# Nanobody substitutions against a Chitinophaga GLPGLI family protein

A phenylalanine on one of the target's helices marked the site, lying where all three CDR loops of the starting nanobody (VHH) met. The target was a GLPGLI family protein from Chitinophaga, possibly just one domain of it. All structures and binding outcomes described here came from computational prediction, not from experiment.

Target sequence: MRTLYILIAVCLLGIQSLTAQQRFPSSGTITFEKTINMHAYINKRIKERPDDGMSKQFFESWRNSNPQFKRLNAKLSFAANRTLFTPMPDPGAQDFMSNSPGVYQANLIYTDLTTGLYTCQKQVYGDNMLINDTARAIQWKITSETREIAGYQCRRANAIVMDSIYVVAFYTDQIHVSGGPESFTGLPGMILGIALPHDNVTWFATNVDLTSVPATSIVPPKKGMPVTAAGMKEKIKSVWGNNGGSYIWWLLL

Starting nanobody: QVQLQESGGGLVQAGGSLRLSCAASGSTSNILATGWYRQAPGKEREFVATILRDGITNYADSVKGRFTISRDNAKNTVYLQMNSLKPEDTAVYYCAVLTYDRRRGGQLDDYWGQGTQVTVSS

Predicted complex (target, then binder):
């Protein structure tokens, strides 16, 4: 009788310790793999250009000589309820298609999840812009669907952004930071997966390293012409006009 | 803007050879692809060959094995070597380039040469 009570008490203390530690993963580094279905991306570009001039031959020749999937890495560092999303270089890309906004953007994104403010350093065809604004308010619809990503149990949530871009997210409450890749935030846990199912691109975590990161290393970028998100949208529209709605929304994402 | 000057056309007997040249001037750093097209009287213009900036080539089935597209970057010139010519190769041959206009958000534009006549006699 006494031995059973001692064993039960030891188990209860162990259970409390495990529960308390689940509240602490709030710092670390996540590696994301961005995957683009290049052949589907190219097929969409062909359809958006019904004129059968040189552009169709260019896109068909490129598609027929290049791999279906392109994969790019990025890092998300987080500490003190702040995140820094850092794109990794694409060391092999010199062609026009690899530098398309729908394929690659070197977005360096700092987000303060306590204030909801972000700073993004973005390069738009050789021009550096520094966006300071409130993070996009995403209206997530959380579902009951789950899947495992990088060893974490994740829950699916859906949204539409910019009135037409369908977003599927997978987030884990095992990491108590409402961050994610690029500018995707606002779920009750860390986003480990994003899919844009109509736009041929995904981001999935491939590694989660919970080794603590110094909060002093998570700081906003400082280079570029200061703008708001609305100011950048107006500048893009005023300079580039009607030359493809798909370019504009990729740059605003 | 890109300006194109074709040369090398003319009259040739069946089984002979010609080399067409397309010299580009102007904003040539924005060229993504150069191609050759041809139009026979009463027919629609048809694709012949293309070469992309990265060296990828493509050919119409009717000319594979007989025609070769190549580029000399130092001269900004693209060539079409036409061997084993047939009377059905008789056409006006046009050089065309696909360009990228960064100022217009990546707009793709075509520029076309004036054309050069190739006549293959039987």
């Amino acid at each position: 009788m006494r031995t059973l009570y001692i064993l039960i008490a030891v188990c209860l203390l162990g259970i409390q310790s495990l529960t308390a530690q689940q509240r602490f993963p709030s710092s670390g580094t996540i590696t994301f793999e961005k995957t683009i279905n290049m052949h589907a991306y190219i097929n969409k570009r062909i359809k958006e250009r019904p004129d059968d001039g040189m552009s169709k031959q260019f896109f068909e020749s490129w598609r027929n000589s290049n791999p279906q999937f392109k994969r790019l890495n990025a890092k998300l560092s987080f500490a003190a309820n702040r995140t820094l999303f850092t794109p990794m270089p694409d060391p092999g890309a010199q062609d026009f298609m690899s530098n398309s906004p729908g394929v690659y953007q070197a977005n360096l994104i700092y987000t303060d999840l306590t204030t909801g403010l972000y700073t993004c350093q973005k390069q738009v065809y050789g021009d550096n812009m520094l966006i300071n604004d409130t993070a996009r308010a995403i209206q997530w619809k959380i579902t009951s669907e789950t899947r495992e990503i990088a060893g974490y149990q994740c829950r699916r949530a859906n949204a539409i952004v910019m009135d037409s871009i369908y977003v599927v997210a997978f987030y884990t409450d095992q990491i108590h930071v409402s961050g994610g890749p690029e500018s995707f935030t606002g779920l009750p846990g860390m986003i480990l997966g994003i899919a844009l199912p109509h736009d041929n691109v995904t981001w999935f975590a491939t590694n989660v390293d919970l080794t603590s990161v110094p909060a002093t290393s998570i700081v906003p970028p400082k280079k570029g012409m200061p703008v708001t998100a609305a100011g950048m949208k107006e500048k893009i529209k005023s300079v580039w006009g009607n030359n493809g709605g798909s370019y504009i929304w990729w740059l605003l994402l | 803007q890109v300006q194109l000057q074709e040369s090398g056309g003319g009259l040739v007997q069946a089984g002979g050879s010609l080399r067409l040249s397309c010299a580009a001037s102007g904003s040539t750093s924005n060229i993504l692809a150069t191609g050759w097209y041809r139009q026979a009287p009463g027919k629609e213009r048809e694709f012949v060959a293309t070469i992309l900036r990265d060296g990828i080539t493509n050919y119409a089935d009717s000319v594979k094995g007989r025609f070769t597209i190549s580029r000399d970057n130092a001269k900004n010139t693209v060539y079409l070597q036409m061997n084993s010519l047939k009377p059905e190769d008789t056409a006006v041959y046009y050089c065309a380039v696909l360009t990228y206009d960064r100022r217009r958000g990546g707009q793709l534009d075509d520029y076309w040469g004036q054309g050069t006549q190739v006549t293959v006699s039987s």

Residues are numbered sequentially along each chain, not by an antibody scheme. That phenylalanine, target Phe58, was contacted by nanobody Leu32 (CDR1), Leu52 (CDR2) and Leu98 (CDR3). Target Met54, Trp62 and Phe96 supplied further nonpolar surface. Each variant was made from the current lead, the best design up to that point, and compared with it.

## 1. Y100V + G106Y

The CDR3 pair Y100V + G106Y improved predicted binding and became the current lead. Val100 kept the contact that Tyr100 had made with target Phe96. Gly106 had made no stable contact, whereas Tyr106 lay against target Phe96, Pro101, Trp240 and Tyr247. An aromatic ring suits such a ring-rich surface and probably explained the gain, although neither substitution was tested alone.

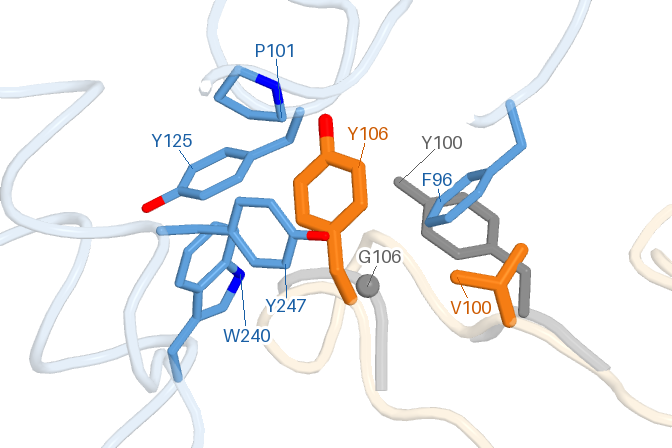
Y100V + G106Y near target Phe96, Pro101, Trp240 and Tyr247, with old side chains in gray, new ones in orange and target residues in blue. Dashes in these pictures mark polar contacts in a single prediction; the text goes by what most predictions agree on, which may be fewer bonds.

## 2. L32Y + L98V

With L32Y in CDR1 and L98V in CDR3, predicted binding was sharply reduced, and the lead was retained. Leu32 had rested on target Phe58 and Phe96, and Leu98 on target Met54, Ser55 and Phe58. The variant could not be placed reliably, so its contacts were unknown. Valine may have been too short, or the tyrosine hydroxyl may have fitted poorly in a nonpolar setting.

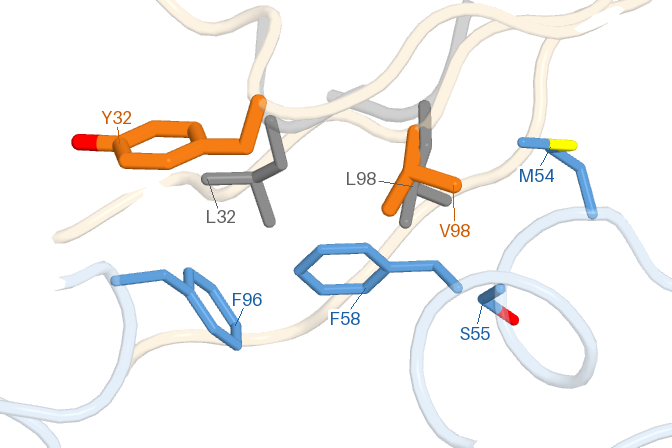
L32Y + L98V with target Met54, Ser55, Phe58 and Phe96.

## 3. L52W + D109N

Combining L52W in CDR2 with D109N in CDR3 greatly reduced predicted binding, and neither was kept. Leu52 had fitted against target Phe58, Ser61 and Trp62, while Asp109 had no consistent partner on the target. Modelling gave no trustworthy arrangement for this complex. Crowding by the bulky tryptophan was a plausible cause, but an effect of Asn109 on the loop could not be excluded.

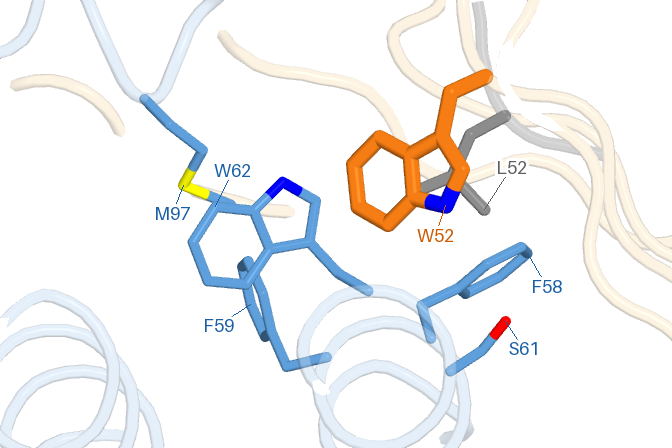
L52W with target Phe58, Ser61, Trp62 and nearby residues.

## 4. L52D

L52D alone reduced predicted binding, so the lead stayed as it was. The leucine's contacts with target Phe58, Ser61 and Trp62 disappeared, and the aspartate formed no lasting replacements. A short, charged side chain prefers water and was probably a poor match for these aromatic rings.

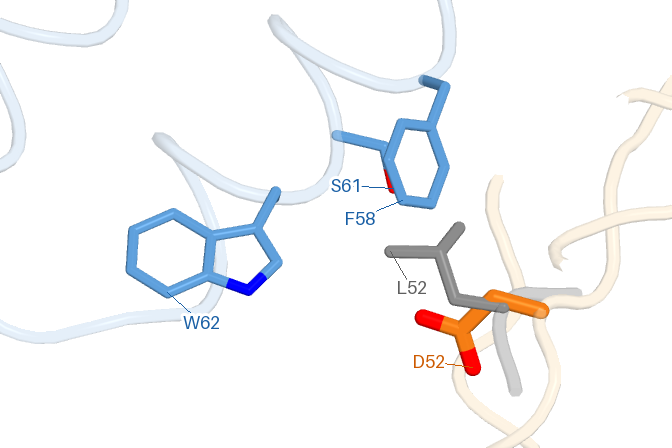
L52D beside target Phe58, Ser61 and Trp62.

## 5. G105T + L108N

The CDR3 substitutions G105T + L108N caused a large reduction in predicted binding and were discarded. Gly105 had only brushed target Trp240, Asn243, Gly244 and Tyr247, while Thr105 sat against target Pro101 instead. Leu108 had packed against target Phe59, but Asn108 merely grazed target Arg49 and Ser55. The changed partners suggested that the loop had shifted, through the loss of a hydrophobic contact, of glycine's flexibility, or of both.

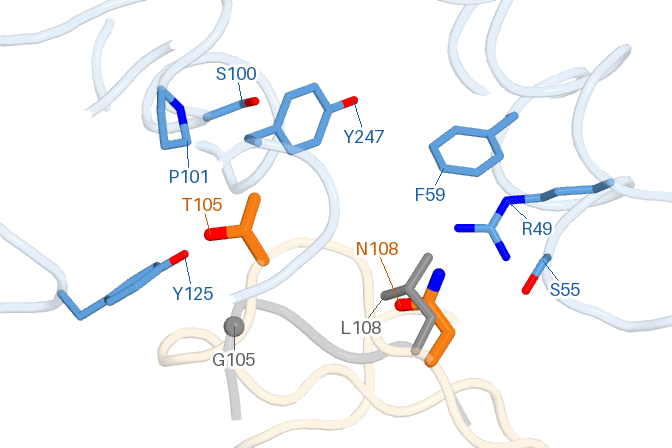
G105T + L108N near target Arg49, Ser55, Phe59 and Pro101, with the old nanobody superimposed on the new pose.

## 6. L52G

Predicted binding was reduced by L52G in CDR2, which was not adopted. Without a side chain, the position no longer engaged target Phe58, Ser61 or Trp62. Since glycine and aspartate both fell short, the missing leucine packing seemed a better explanation than charge alone.

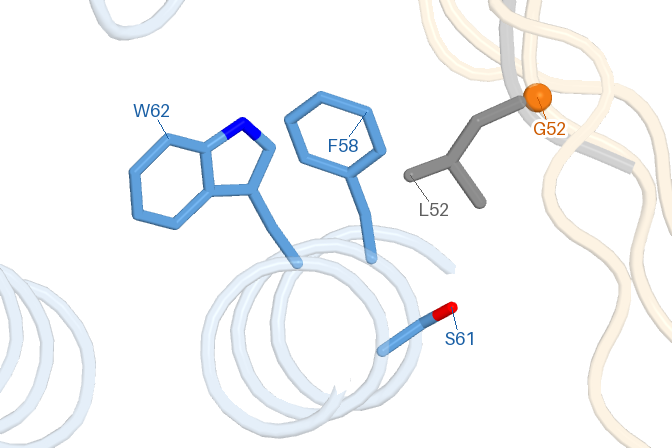
L52G beside target Phe58, Ser61 and Trp62.

## 7. D110T

D110T in CDR3 improved predicted binding and was carried forward. Asp110 had touched target Met54 and hydrogen-bonded to its backbone. Thr110 kept the packing without the hydrogen bond, and nanobody Ile56 lost its contact with target Ser65. These changes did not explain the improvement, though removing a negative charge near target Asp52 may have helped.

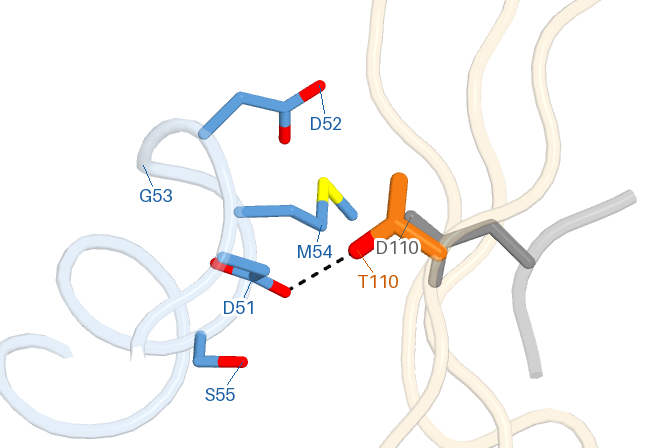
D110T with target Asp52, Gly53, Met54 and their neighbors.

## 8. A33F + V100M + R103F

A33F in CDR1, together with V100M + R103F in CDR3, improved predicted binding, and all three entered the lead. Ala33 had scarcely reached target Met54 and Phe58, whereas Phe33 packed against both and against Gln57. Met100 kept the valine's contact with target Phe96 and extended to Met97. Position 103 exchanged a backbone hydrogen bond to target Trp240 for packing on target Tyr125 and Val239.

Elsewhere, nanobody Tyr37 gained a hydrogen bond to target Gln57, and nanobody Ala96 and Arg102 met target Met54 and Tyr125, respectively. Nanobody Leu98 lost target Ser55, and Tyr106 lost target Met97 and a hydrogen bond to the backbone of target Asn99. The added nonpolar packing presumably outweighed these losses, but this variant could not apportion the credit.

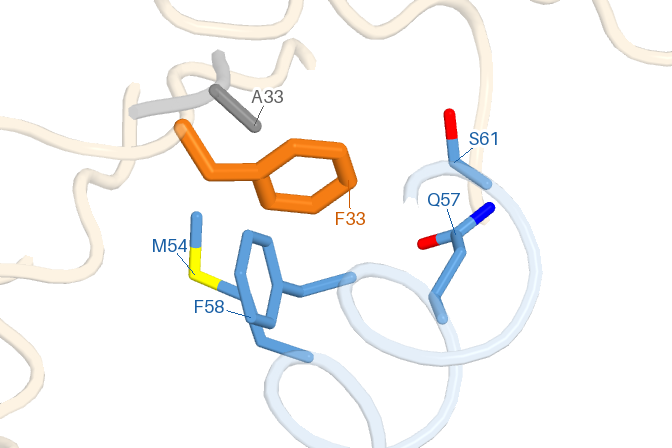
A33F with target Met54, Gln57, Phe58 and Ser61.

## 9. L32G + G105Y

For L32G in CDR1 with G105Y in CDR3, predicted binding was strongly reduced, and the pair was dropped. Leu32 had covered target Phe58, Phe96 and Met97, but Gly32 kept only a faint contact with Phe96. Tyr105 turned the glycine's light contacts into packing on target Trp240, Asn243 and Gly244, with a hydrogen bond to the Trp240 backbone.

Nanobody Met100 and Leu108 also found new contacts. However, nanobody Tyr37 and Arg102 lost their hydrogen bonds to target Gln57 and Tyr125, and Phe103 left target Val239. New contacts around CDR3 apparently could not offset a gap at position 32, a disturbed loop, or both.

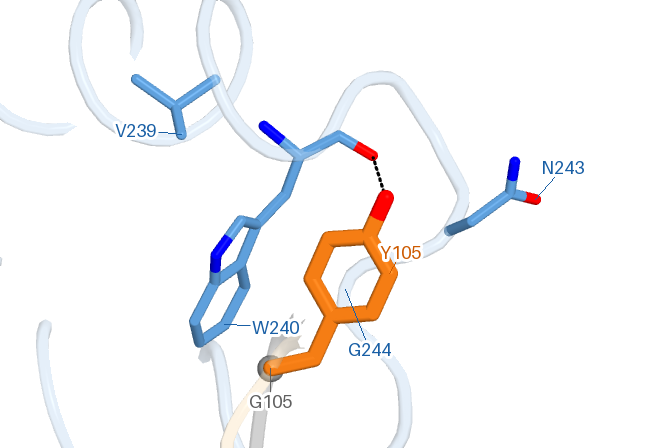
G105Y with target Val239, Trp240, Asn243 and Gly244.

## 10. R53P + G105R

R53P in CDR2 plus G105R in CDR3 left predicted binding much reduced, and the lead was unchanged. Arg53 had lain against target Phe96, and Gly105 had skimmed target Trp240, Asn243, Gly244 and Tyr247. No dependable binding mode emerged. Proline may have distorted CDR2, or arginine may have disturbed CDR3. Threonine, tyrosine and arginine at position 105 had each accompanied a large loss, but always alongside another substitution.

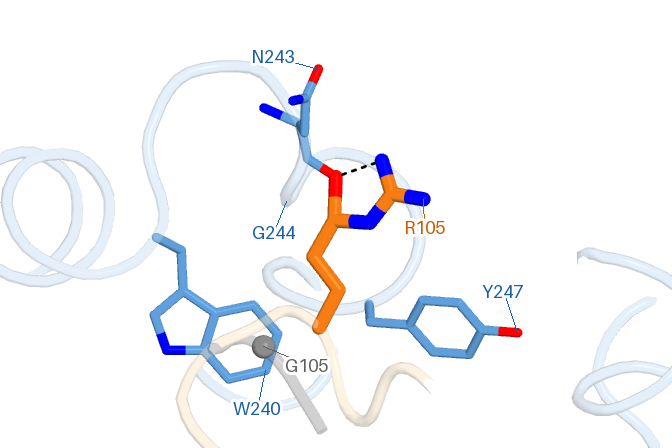
G105R near target Trp240, Asn243, Gly244 and Tyr247.

## 11. L98T

The single CDR3 substitution L98T reduced predicted binding severely and was set aside. Leu98 had packed against target Met54 and Phe58, while Thr98 only just reached Met54. Nanobody Trp112 gained contact with that methionine, but the hydrogen bond from nanobody Tyr37 to target Gln57 was lost. Threonine, like the valine in variant 2, is short and beta-branched, suggesting that this position needed leucine's nonpolar reach.

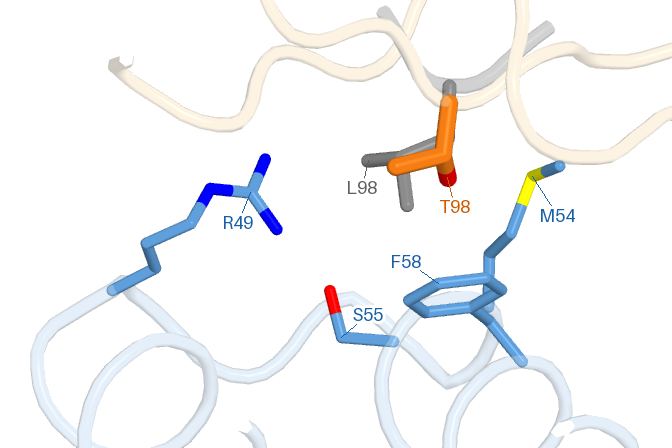
L98T with target Arg49, Met54, Ser55 and Phe58.

## 12. F33I

Predicted binding was heavily reduced with F33I in CDR1, so Phe33 stayed. Isoleucine still touched target Met54 and Phe58 but not Gln57. Nanobody Tyr37 also lost its hydrogen bond to Gln57, Leu52 came off target Phe58, and nanobody Ala96 came off target Met54. Hydrophobicity alone seemed insufficient, and the broad, flat ring probably helped seat the neighboring residues on this helix.

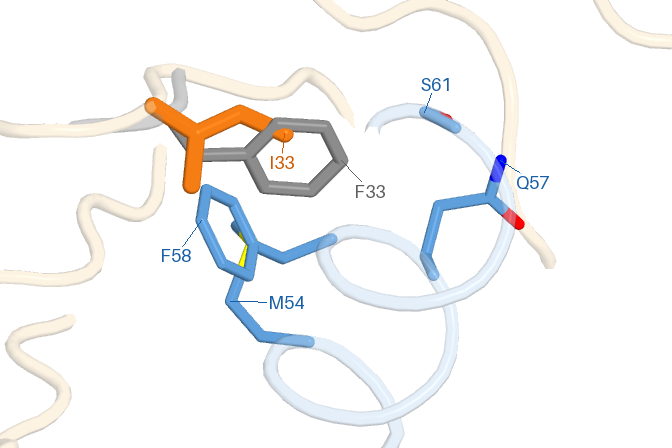
F33I with target Met54, Gln57, Phe58 and Ser61.

## 13. F103R

F103R, which restored the starting CDR3 residue, reduced predicted binding and was not kept. Phe103 had packed against target Tyr125 and Val239, whereas arginine made only marginal contact with these and Trp240. A hydrogen bond between nanobody Asn58 and target Ser61 also disappeared. This reversal isolated one substitution from variant 8 and indicated that the patch preferred a nonpolar ring to a flexible, charged chain.

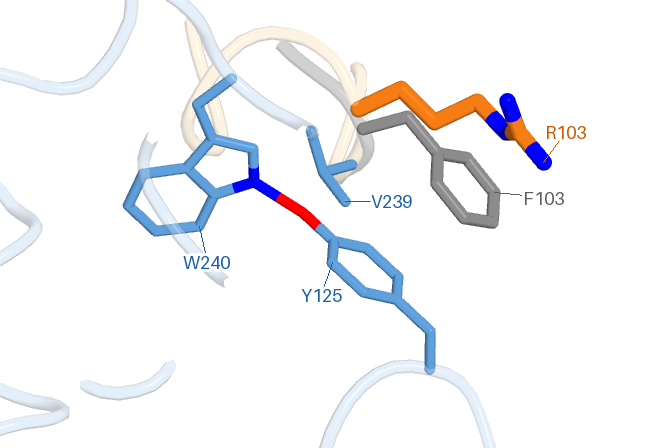
F103R with target Tyr125, Val239 and Trp240.

## 14. L32F + A96G

L32F in CDR1 and A96G in CDR3 together improved predicted binding and gave a new lead. Phe32 kept the leucine's partners, target Phe58, Phe96 and Met97. Gly96 largely gave up the alanine's contact with target Met54, which nanobody Trp112 now touched. The ring may have filled its aromatic surroundings better, or glycine may have made room for Trp112. The result also suggested that ring size alone had not caused the loss in variant 2, where Tyr32 carried a hydroxyl and came with L98V.

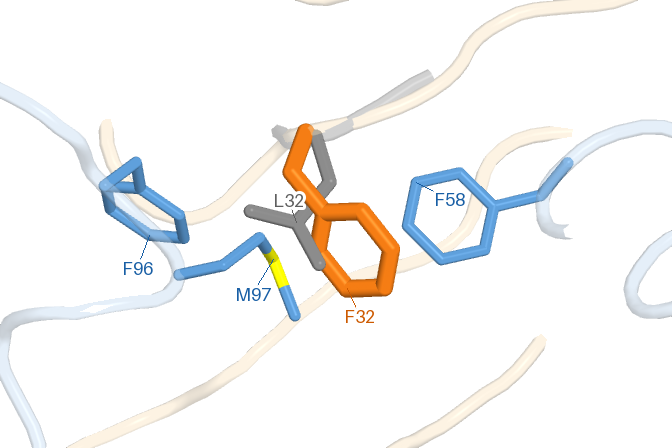
L32F with target Phe58, Phe96 and Met97.

## The resulting design

Variant 14 was the best overall, carrying L32F + A33F + A96G + Y100M + R103F + G106Y + D110T. Its predicted binding was greatly improved over the start, and its interface was modelled with confidence.

Final nanobody: QVQLQESGGGLVQAGGSLRLSCAASGSTSNIFFTGWYRQAPGKEREFVATILRDGITNYADSVKGRFTISRDNAKNTVYLQMNSLKPEDTAVYYCGVLTMDRFRGYQLDTYWGQGTQVTVSS

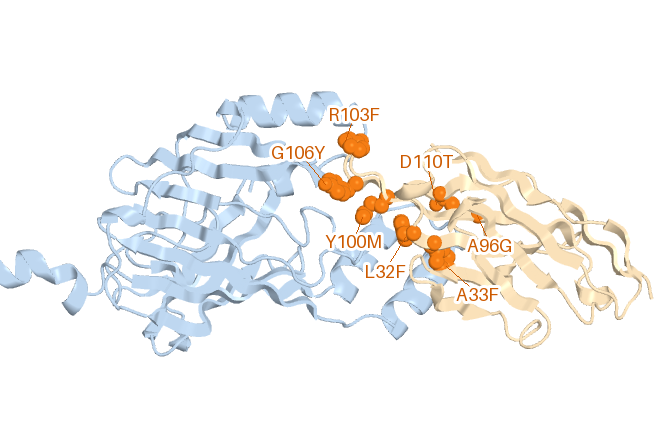
The whole final complex, with the target in pale blue, the nanobody in pale orange and side chains that differ from the start as orange spheres.

## What the predictions favored

The predictions favored close nonpolar packing around target Met54, Phe58, Trp62 and Phe96, supplied by nanobody Phe32, Phe33, Leu52 and Leu98. Single substitutions supported an aromatic ring at 33 and leucine at 52 and 98. CDR3 fared best with Phe103 against target Tyr125 and Val239, and Tyr106 against target Pro101, Trp240 and Tyr247, although Tyr106 was never tested alone. Neutral threonine was preferred to aspartate at 110, and in the final model it hydrogen-bonded to target Arg49 and Asp52. The hydrogen bond from nanobody Tyr37 to target Gln57 was missing in several poorer variants and appeared worth preserving.

The predictions disfavored shrinking the central hydrophobic side chains, making them polar, or placing arginine at 103. Paired substitutions also counselled against replacing nanobody Gly105, or introducing Trp52, Pro53 or Asn108, though with less certainty.